The target was the divalent-cation tolerance protein CutA from Acidobacteriota.

Target sequence: MKSEAIVVLTTAPNIKEGETLAQKIIKSKLAACVQVLPPMKSFYWWENDVQIDSEHLLLIKTLSVKFSELKEFIQANHSYDVPEIIALKASDVAENYLVWMKNYLSE

Starting antibody Fv, numbered sequentially along each chain: VH: EVQLQQSGAELVRPGASVKLSCTASGFSITMFKMHWVKQRPEQGLEWIGRIKPRLDITRYAPKFQDKATITADTSSNTAYLQLSSLTSEDTAVYYCTRTGTIRGKYLAYWGQGTTLTVSS VL: DIQMTQTTSSLSASLGDRVTISCRASQDIDNSLNWYQQKPDGTVKLLIYYASRLYSGVPSRFSGSGSGTDYSLTISNLEQEDIATYFCQQSYEEPWTFGGGTKVEIK

Predicted structure:
């Protein structure tokens, strides 16, 4: 399949874990950019009630060809038992940004 | 309902090995890390380590790196703790545990414990 | 490794008393601090997670407080069933570590 740009969403329970995961992802050439956002509230259903957690969203800019390896990397390095890992296709990417992403992620 | 059913008490001799089991019901161990905790008589709790069963990835506290081996069998929904070269210091109660949610960093569910006695 | 210290190994209090149990971490653990109750029969239950969040089904007389390196568990009205040993535990980083425990007895 052709490489297409994607944004992968994951979360972290605190800023240290978010930044550590971001650095490892970049250094492993699994993404070109990772943004770690400020704290947010997450609401989810668990055991017949709504759970409320404070966590950080990570926006991971990469190519679709990297998703499988990135997913396995996050699963292995994440403190959560089942981390959120959701890929969103980019409908359009500015040409120079896409070139930059491809150059970093290619050999 | 989440339950962790541990194997029965063990009486073993020094130098032997033992394998303790923890069978989960009410959830799949492929969804959670499975943890093991040691408690010597009249003493505190010590985290031994944990396994991510789906990935077969383990982590141990340094003290247990050469003592303990944690494994899992996803088809039987069972985690195992193997202890080798047993000494009197291994006499303890061993707990298996699981976090409260798939995002949790706290041990919400505990097995009943398995008593291991190492005696000559 | 992060060391967790409970300097009080045992305490005696009367029914209805307010009891406070202290726990200190060897470094900042960013509220990644849990409290457990172990009954005399060996049963272990989670009381408090993330320093101050009450676990489902735990009586409201239990509360947690603190930040950084210093944390406390408070029992506002001691009841007979609260005779137990209480352990703090950090989940900031592996290896996870427990305090030595504080045994609560009735005078």
């Amino acid at each position: 399949m052709k490489s297409e740009a994607i944004v992968v969403l994951t979360t972290a329970p605190n800023i240290k874990e978010g930044e550590t995961l971001a650095q490892k992802i970049i250094k492993s050439k699994l993404a070109a950019c990772v943004q770690v956002l400020p704290p947010m509230k997450s609401f989810y259903w668990w055991e017949n009630d709504v759970q409320i957690d404070s966590e950080h969203l990570l926006l991971i800019k990469t190519l679709s060809v990297k998703f499988s390896e990135l997913k396995e990397f996050i699963q292995a390095n994440h403190s959560y038992d089942v981390p959120e890992i959701i890929a969103l296709k980019a409908s359009d990417v500015a040409e120079n940004y896409l070139v930059w992403m491809k150059n970093y992620l290619s050999e | 309902e989440v339950q962790l059913q541990q194997s029965g008490a063990e009486l073993v001799r020094p130098g032997a090995s033992v394998k303790l089991s923890c069978t989960a019901s009410g959830f799949s161990i492929t969804m959670f890390k499975m943890h093991w905790v040691k408690q010597r008589p009249e003493q505190g709790l010590e985290w031994i380590g944990r396994i991510k069963p789906r990935l077969d990835i383990t982590r141990y506290a340094p003290k247990f790196q050469d003592k303990a081996t944690i494994t899992a069998d996803t088809s039987s929904n069972t985690a195992y703790l193997q202890l080798s070269s047993l000494t009197s210091e291994d006499t303890a109660v061993y707990y298996c545990t699981r976090t409260g949610t798939i995002r949790g960093k706290y041990l919400a569910y505990w097995g009943q414990g398995t008593t291991l006695t190492v005696s000559s | 490794d992060i060391q967790m210290t409970q300097t009080t190994s045992s305490l005696s209090a009367s029914l209805g008393d307010r009891v406070t149990i202290s726990c200190r971490a060897s470094q900042d653990i960013d509220n990644s601090l849990n409290w457990y109750q172990q009954k005399p029969d060996g049963t272990v239950k989670l009381l408090i997670y993330y320093a101050s969040r009450l676990y489902s089904g735990v009586p409201s007389r239990f509360s947690g407080s603190g930040s950084g390196t210093d944390y406390s568990l408070t029992i506002s009205n001691l009841e007979q069933e609260d005779i137990a040993t209480y352990f703090c535990q950090q989940s900031y980083e592996e290896p996870w570590t427990f305090g030595g425990g504080t045994k609560v007895e009735i005078k």

Every structure and binding effect described here was predicted by computer, and none was measured in a laboratory.

The first design combined the heavy-chain swaps I102Y and Y109L. Ile102 had rested against the target's Trp46 and Val82, making backbone hydrogen bonds with Asp81 and Val82, while Tyr109 had hydrogen-bonded to the target's Glu47. Predicted affinity diminished versus the parent sequence, here the starting antibody. The model could not place the variant reliably, so neither swap could be singled out.

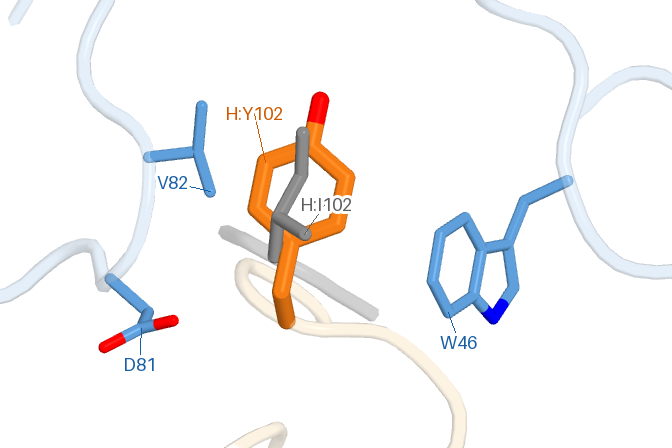
Heavy-chain I102Y near Trp46, Asp81 and Val82, with the old side chain gray, the new one orange and target residues blue. Only one of the repeated predictions is pictured each time, with dashes for its possible hydrogen bonds; the text counts only contacts that most of the models share.

The next design tried heavy-chain I102V and Y109N, at the same contacts. The way I saw it, this was a predicted loss for binding. The placement was again uncertain. Since valine resembles isoleucine, I suspected the loss of Tyr109, common to both designs, though that was never tested alone.

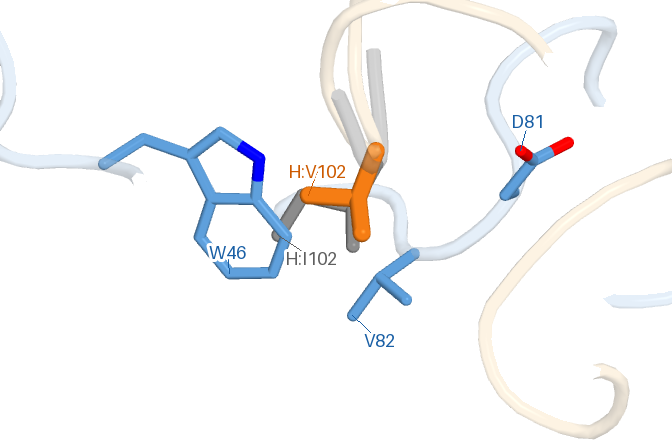
Heavy-chain I102V near target Trp46, Asp81 and Val82.

Heavy-chain I102L then changed only the residue lying against the target's Trp46 and Val82. The swap left the modelled interaction essentially undisturbed. Leucine kept the packing and backbone bonds, suggesting that the side chain's branching mattered little.

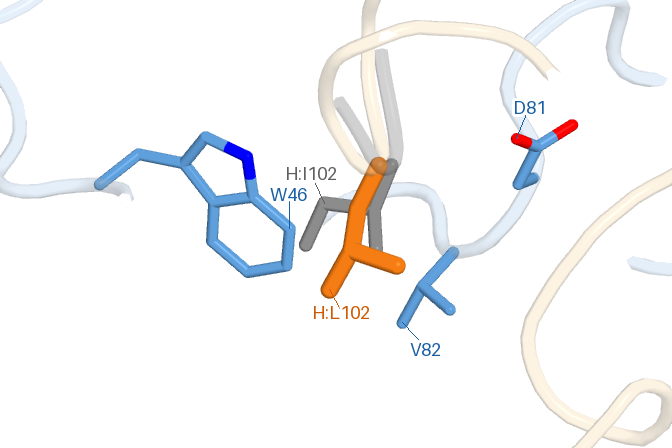
Heavy-chain I102L beside target Trp46, Asp81 and Val82.

Heavy-chain L55I came with light-chain Y92F. Leu55 had leaned on the target's Gln75, and Tyr92 on its Lys16. Computed affinity fell below that of the parent sequence. No dependable structure emerged to explain why such conservative swaps were costly.

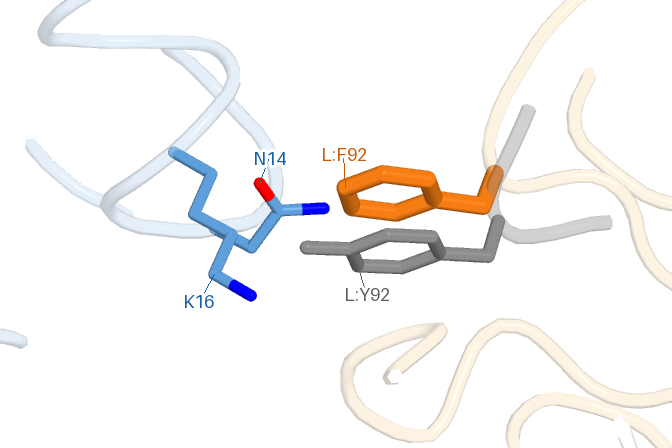
Light-chain Y92F near target Asn14 and Lys16.

Heavy-chain R103P replaced an arginine that had lain against the target's Tyr44 and Tyr80 and formed salt bridges with Glu55 and Glu84. I read this as a setback for predicted binding. The binding geometry was unresolved, but proline lacks both the reach and the positive charge that this site probably needed.

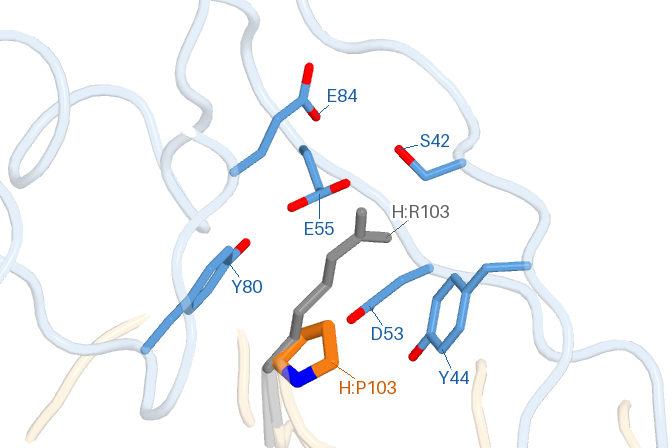
Heavy-chain R103P near target Tyr44, Glu55, Tyr80 and Glu84.

Heavy-chain I102A shortened the side chain touching the target's Trp46 and Val82. The predicted interaction held about steady. Alanine kept the Trp46 contact and Asp81 backbone bond but let go of Val82, while heavy-chain Lys52 and Arg54 lost their bonds to the target's Gln75, and Lys52 also to Ala76. Apparently those contacts were not essential.

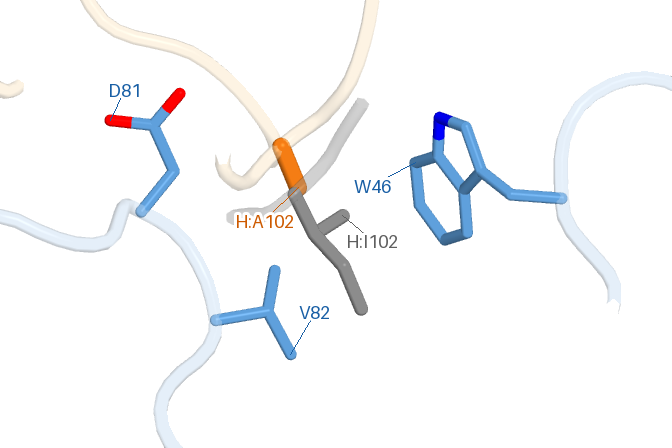
Heavy-chain I102A beside target Trp46, Asp81 and Val82.

Another design paired heavy-chain T99H with light-chain R53Y. Thr99 had hydrogen-bonded to the target's Asp81, while Arg53 had bonded to its Ile52 backbone and formed a salt bridge with Asp53. Expected affinity dropped relative to the parent sequence. With no trustworthy model of the complex, crowding by either new ring was only a guess.

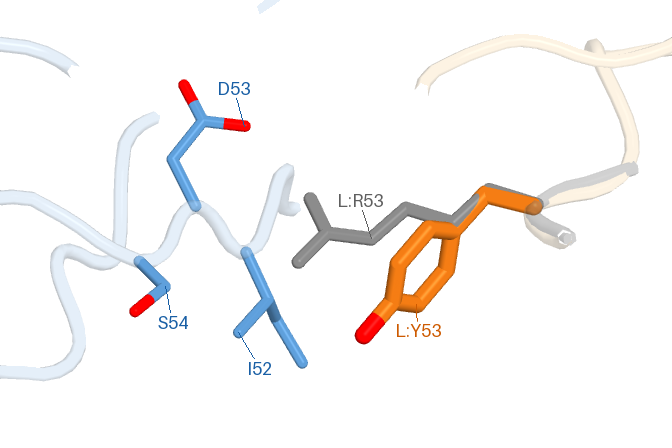
Light-chain R53Y, overlaid on the parent's pose, near target Ile52, Asp53 and Ser54.

The light-chain swaps D30L and E93L replaced two acids. Asp30 had only grazed the target's Asn14, whereas Glu93 had formed a salt bridge with Lys16. To my eye, this was a loss for modelled binding. The variant's position was uncertain, though leaving Lys16 without its charged partner was a plausible cause.

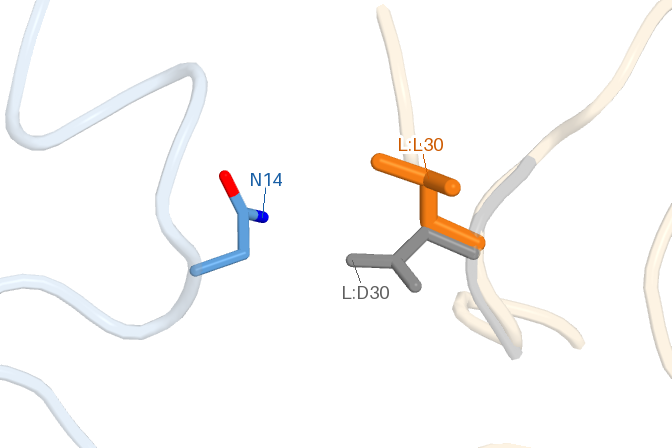
Light-chain D30L, overlaid on the parent's pose, near target Asn14.

Heavy-chain K52Q and K105L replaced two lysines. Lys52 had hydrogen-bonded to the target backbone at Gln75, Ala76 and His78, and Lys105 had touched Pro13 and Ser79 and paired with Glu17. Due to these swaps, the predicted interaction was reinforced, and this design became the parent sequence.

Gln52 kept only the Gln75 bond, while Leu105 gave up the salt bridge and added packing on Tyr80. Heavy-chain Lys33 gained a bond to the target's His78 backbone, but it and light-chain Arg53 lost their salt bridges. Leucine may have suited the proline and tyrosine rings better than a charge did, although neither swap was tested separately.

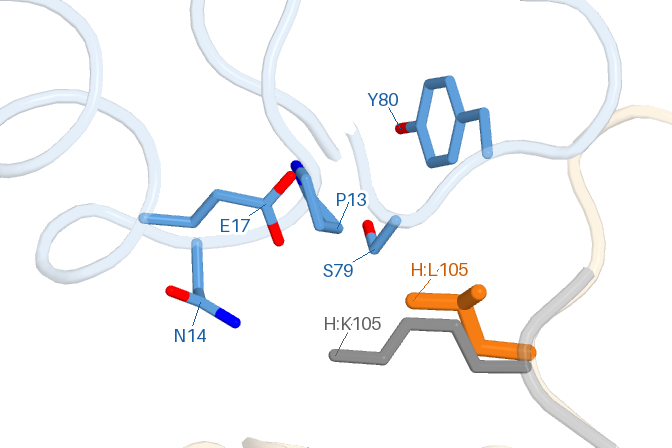
Heavy-chain K105L among target Pro13, Glu17, Ser79 and Tyr80.

Heavy-chain K33S shortened the lysine that reached the target backbone at His78 and Ser79, and whose own backbone bonded to Asp81. Predicted affinity diminished sharply versus the parent sequence. Serine kept that backbone bond and added another to Asp81, but the His78 and Ser79 bonds vanished, as did heavy-chain Gln52's bond to Gln75. Lysine's long reach had probably anchored this whole stretch.

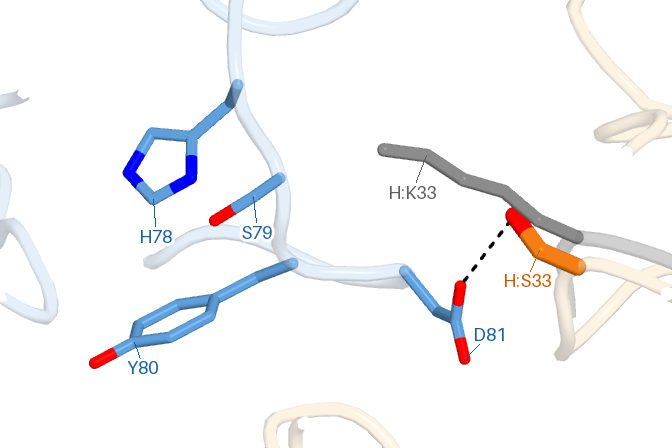
Heavy-chain K33S beside target His78, Ser79, Tyr80 and Asp81.

Heavy-chain R59H altered a residue with no lasting target contact. As I saw it, this was a non-event for computed binding. Histidine found no steady partner either, which likely explained the indifference.

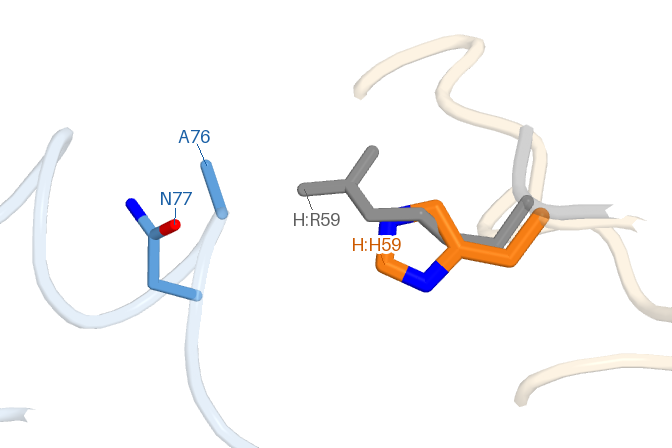
Heavy-chain R59H near target Ala76 and Asn77.

Heavy-chain T99V and I102P came next. Thr99 had hydrogen-bonded to the target's Asp81, and Ile102 had held Trp46 and Val82. With these swaps, the modelled interaction was strengthened, and both passed into the parent sequence. Val99 merely brushed Asp81, while Pro102 preserved the packing and backbone bonds. Proline might have stiffened the loop, or valine fitted its surroundings better, but the contacts did not explain the gain.

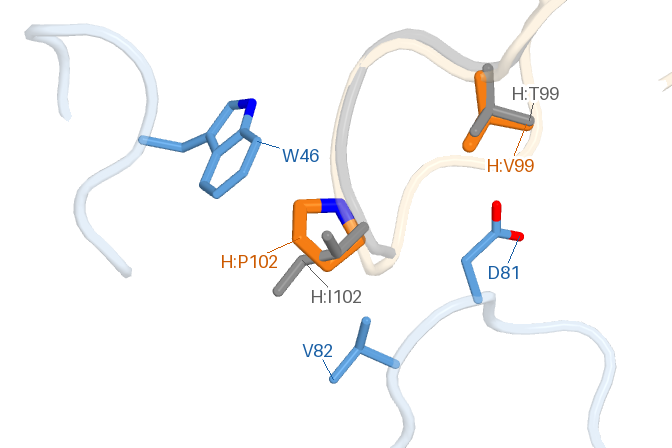
Heavy-chain I102P and T99V near target Trp46, Asp81 and Val82.

Heavy-chain R54S was then combined with P102I. Arg54 had hydrogen-bonded to the target's Gln75, and Pro102 had sat against Trp46 and Val82. Predicted affinity was roughly retained from the parent sequence, which stayed in place. Ser54 made no stable contact and Ile102 matched proline's contacts, so the arginine's bond seemed dispensable.

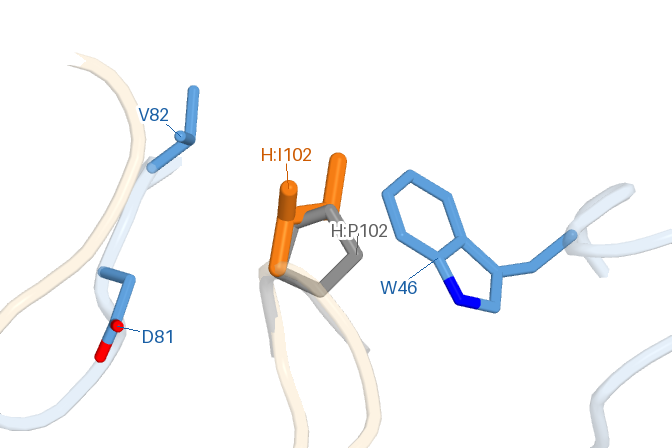
Heavy-chain P102I beside target Trp46, Asp81 and Val82.

Heavy-chain P102I was also tried alone, at the same Trp46 and Val82 contact. I took it as neutral for predicted binding, and Pro102 stayed. Isoleucine kept the contacts, and heavy-chain Met31 picked up the target's Val82. Since undoing the proline made little difference, T99V was the likelier source of the earlier gain.

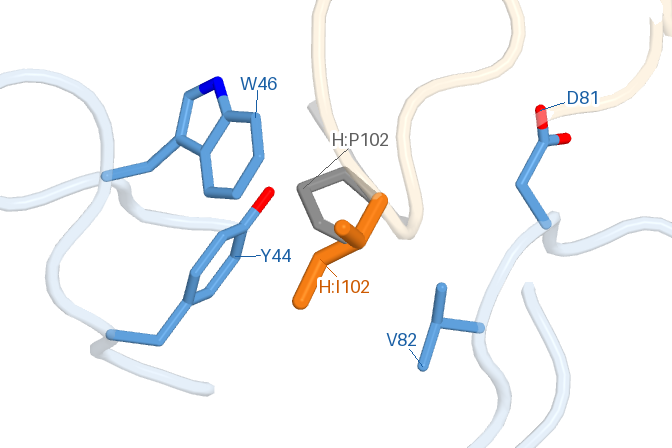
Heavy-chain P102I among target Tyr44, Trp46, Asp81 and Val82.

Heavy-chain R103K replaced the arginine that touched the target's Tyr44 and Tyr80 and paired with Glu55 and Glu84. The swap reinforced the computed interaction and joined the parent sequence. Lysine kept both tyrosines and Glu55 but lost Glu84, while heavy-chain Met31 settled onto the target's Trp46 and Val82. Unlike proline, it retained length and charge, and its slimmer tip may have let the antibody seat more snugly.

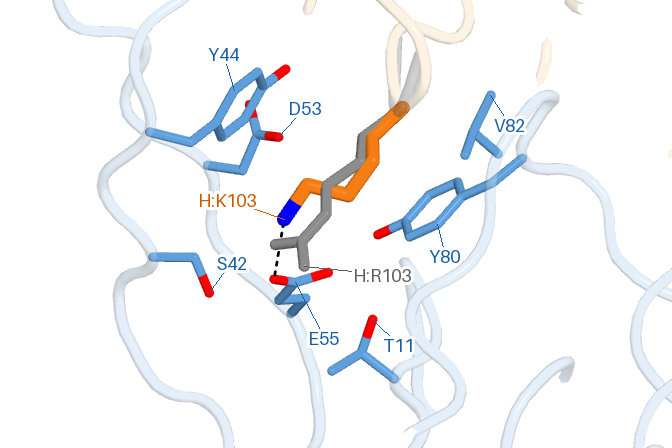
Heavy-chain R103K among target Tyr44, Glu55 and Tyr80.

Light-chain Y55Q changed a tyrosine that had no persistent hold on the target. Expected affinity stayed about level with the parent sequence. Glutamine also stayed clear, so the position probably contributed little.

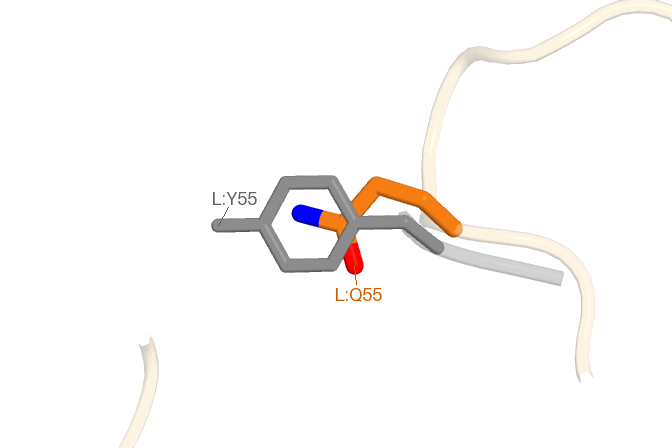
Light-chain Y55Q, with no target residue close enough to draw.

Heavy-chain L55M was paired with P102K. Leu55 had rested on the target's Gln75 and Ala76, and Pro102 on Trp46 and Val82. In my reading, this was a loss for predicted binding. Both new residues kept those contacts and Met55 also reached Glu72, but heavy-chain Met31 lost Trp46 and Val82. A charged lysine may have disturbed that nonpolar patch, though methionine could have shared the blame.

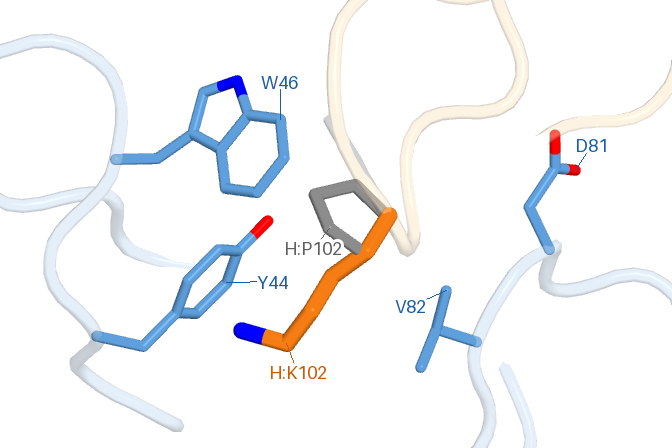
Heavy-chain P102K among target Tyr44, Trp46, Asp81 and Val82.

The best design therefore carried heavy-chain K52Q, T99V, I102P, R103K and K105L, with the light chain unchanged. Its predicted binding was far better than the starting antibody's, with moderate confidence in the modelled interface.

Final sequence: VH: EVQLQQSGAELVRPGASVKLSCTASGFSITMFKMHWVKQRPEQGLEWIGRIQPRLDITRYAPKFQDKATITADTSSNTAYLQLSSLTSEDTAVYYCTRVGTPKGLYLAYWGQGTTLTVSS VL: DIQMTQTTSSLSASLGDRVTISCRASQDIDNSLNWYQQKPDGTVKLLIYYASRLYSGVPSRFSGSGSGTDYSLTISNLEQEDIATYFCQQSYEEPWTFGGGTKVEIK

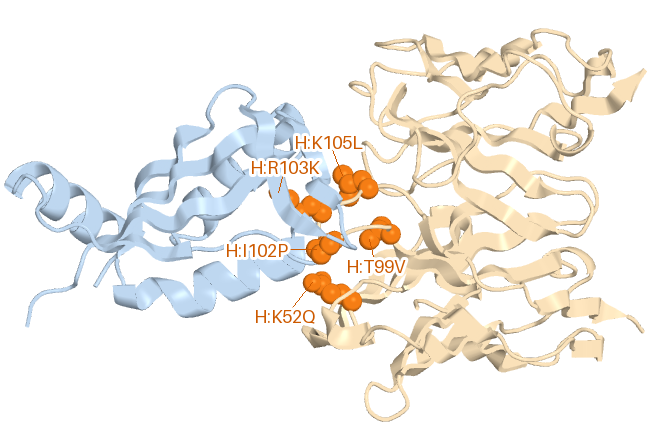
The final complex, with the target pale blue, the antibody pale orange and the changed side chains as orange spheres.

So what did this target want? The predictions favored a firm hold on its loop from His78 to Val82. Heavy-chain position 33 called for a long donor such as lysine, and position 103 for a long, positive side chain against the target's Tyr44 and Tyr80, reaching Glu55. At heavy-chain 102, proline, isoleucine, leucine and alanine all served against the target's Trp46, with Met31 and Phe32 packing nearby. The favored heavy chain also had valine at 99, and glutamine at 52 together with leucine at 105, the latter facing the target's Pro13 and Tyr80.

The predictions argued against serine at heavy-chain 33 and proline at 103. More tentatively, since these swaps came in pairs, they discouraged lysine or tyrosine at heavy-chain 102, histidine at 99, and replacing heavy-chain Leu55 or Tyr109, or light-chain Arg53, Tyr92 or Glu93. Keeping every salt bridge was unnecessary, as the design with the best predicted binding had given up several.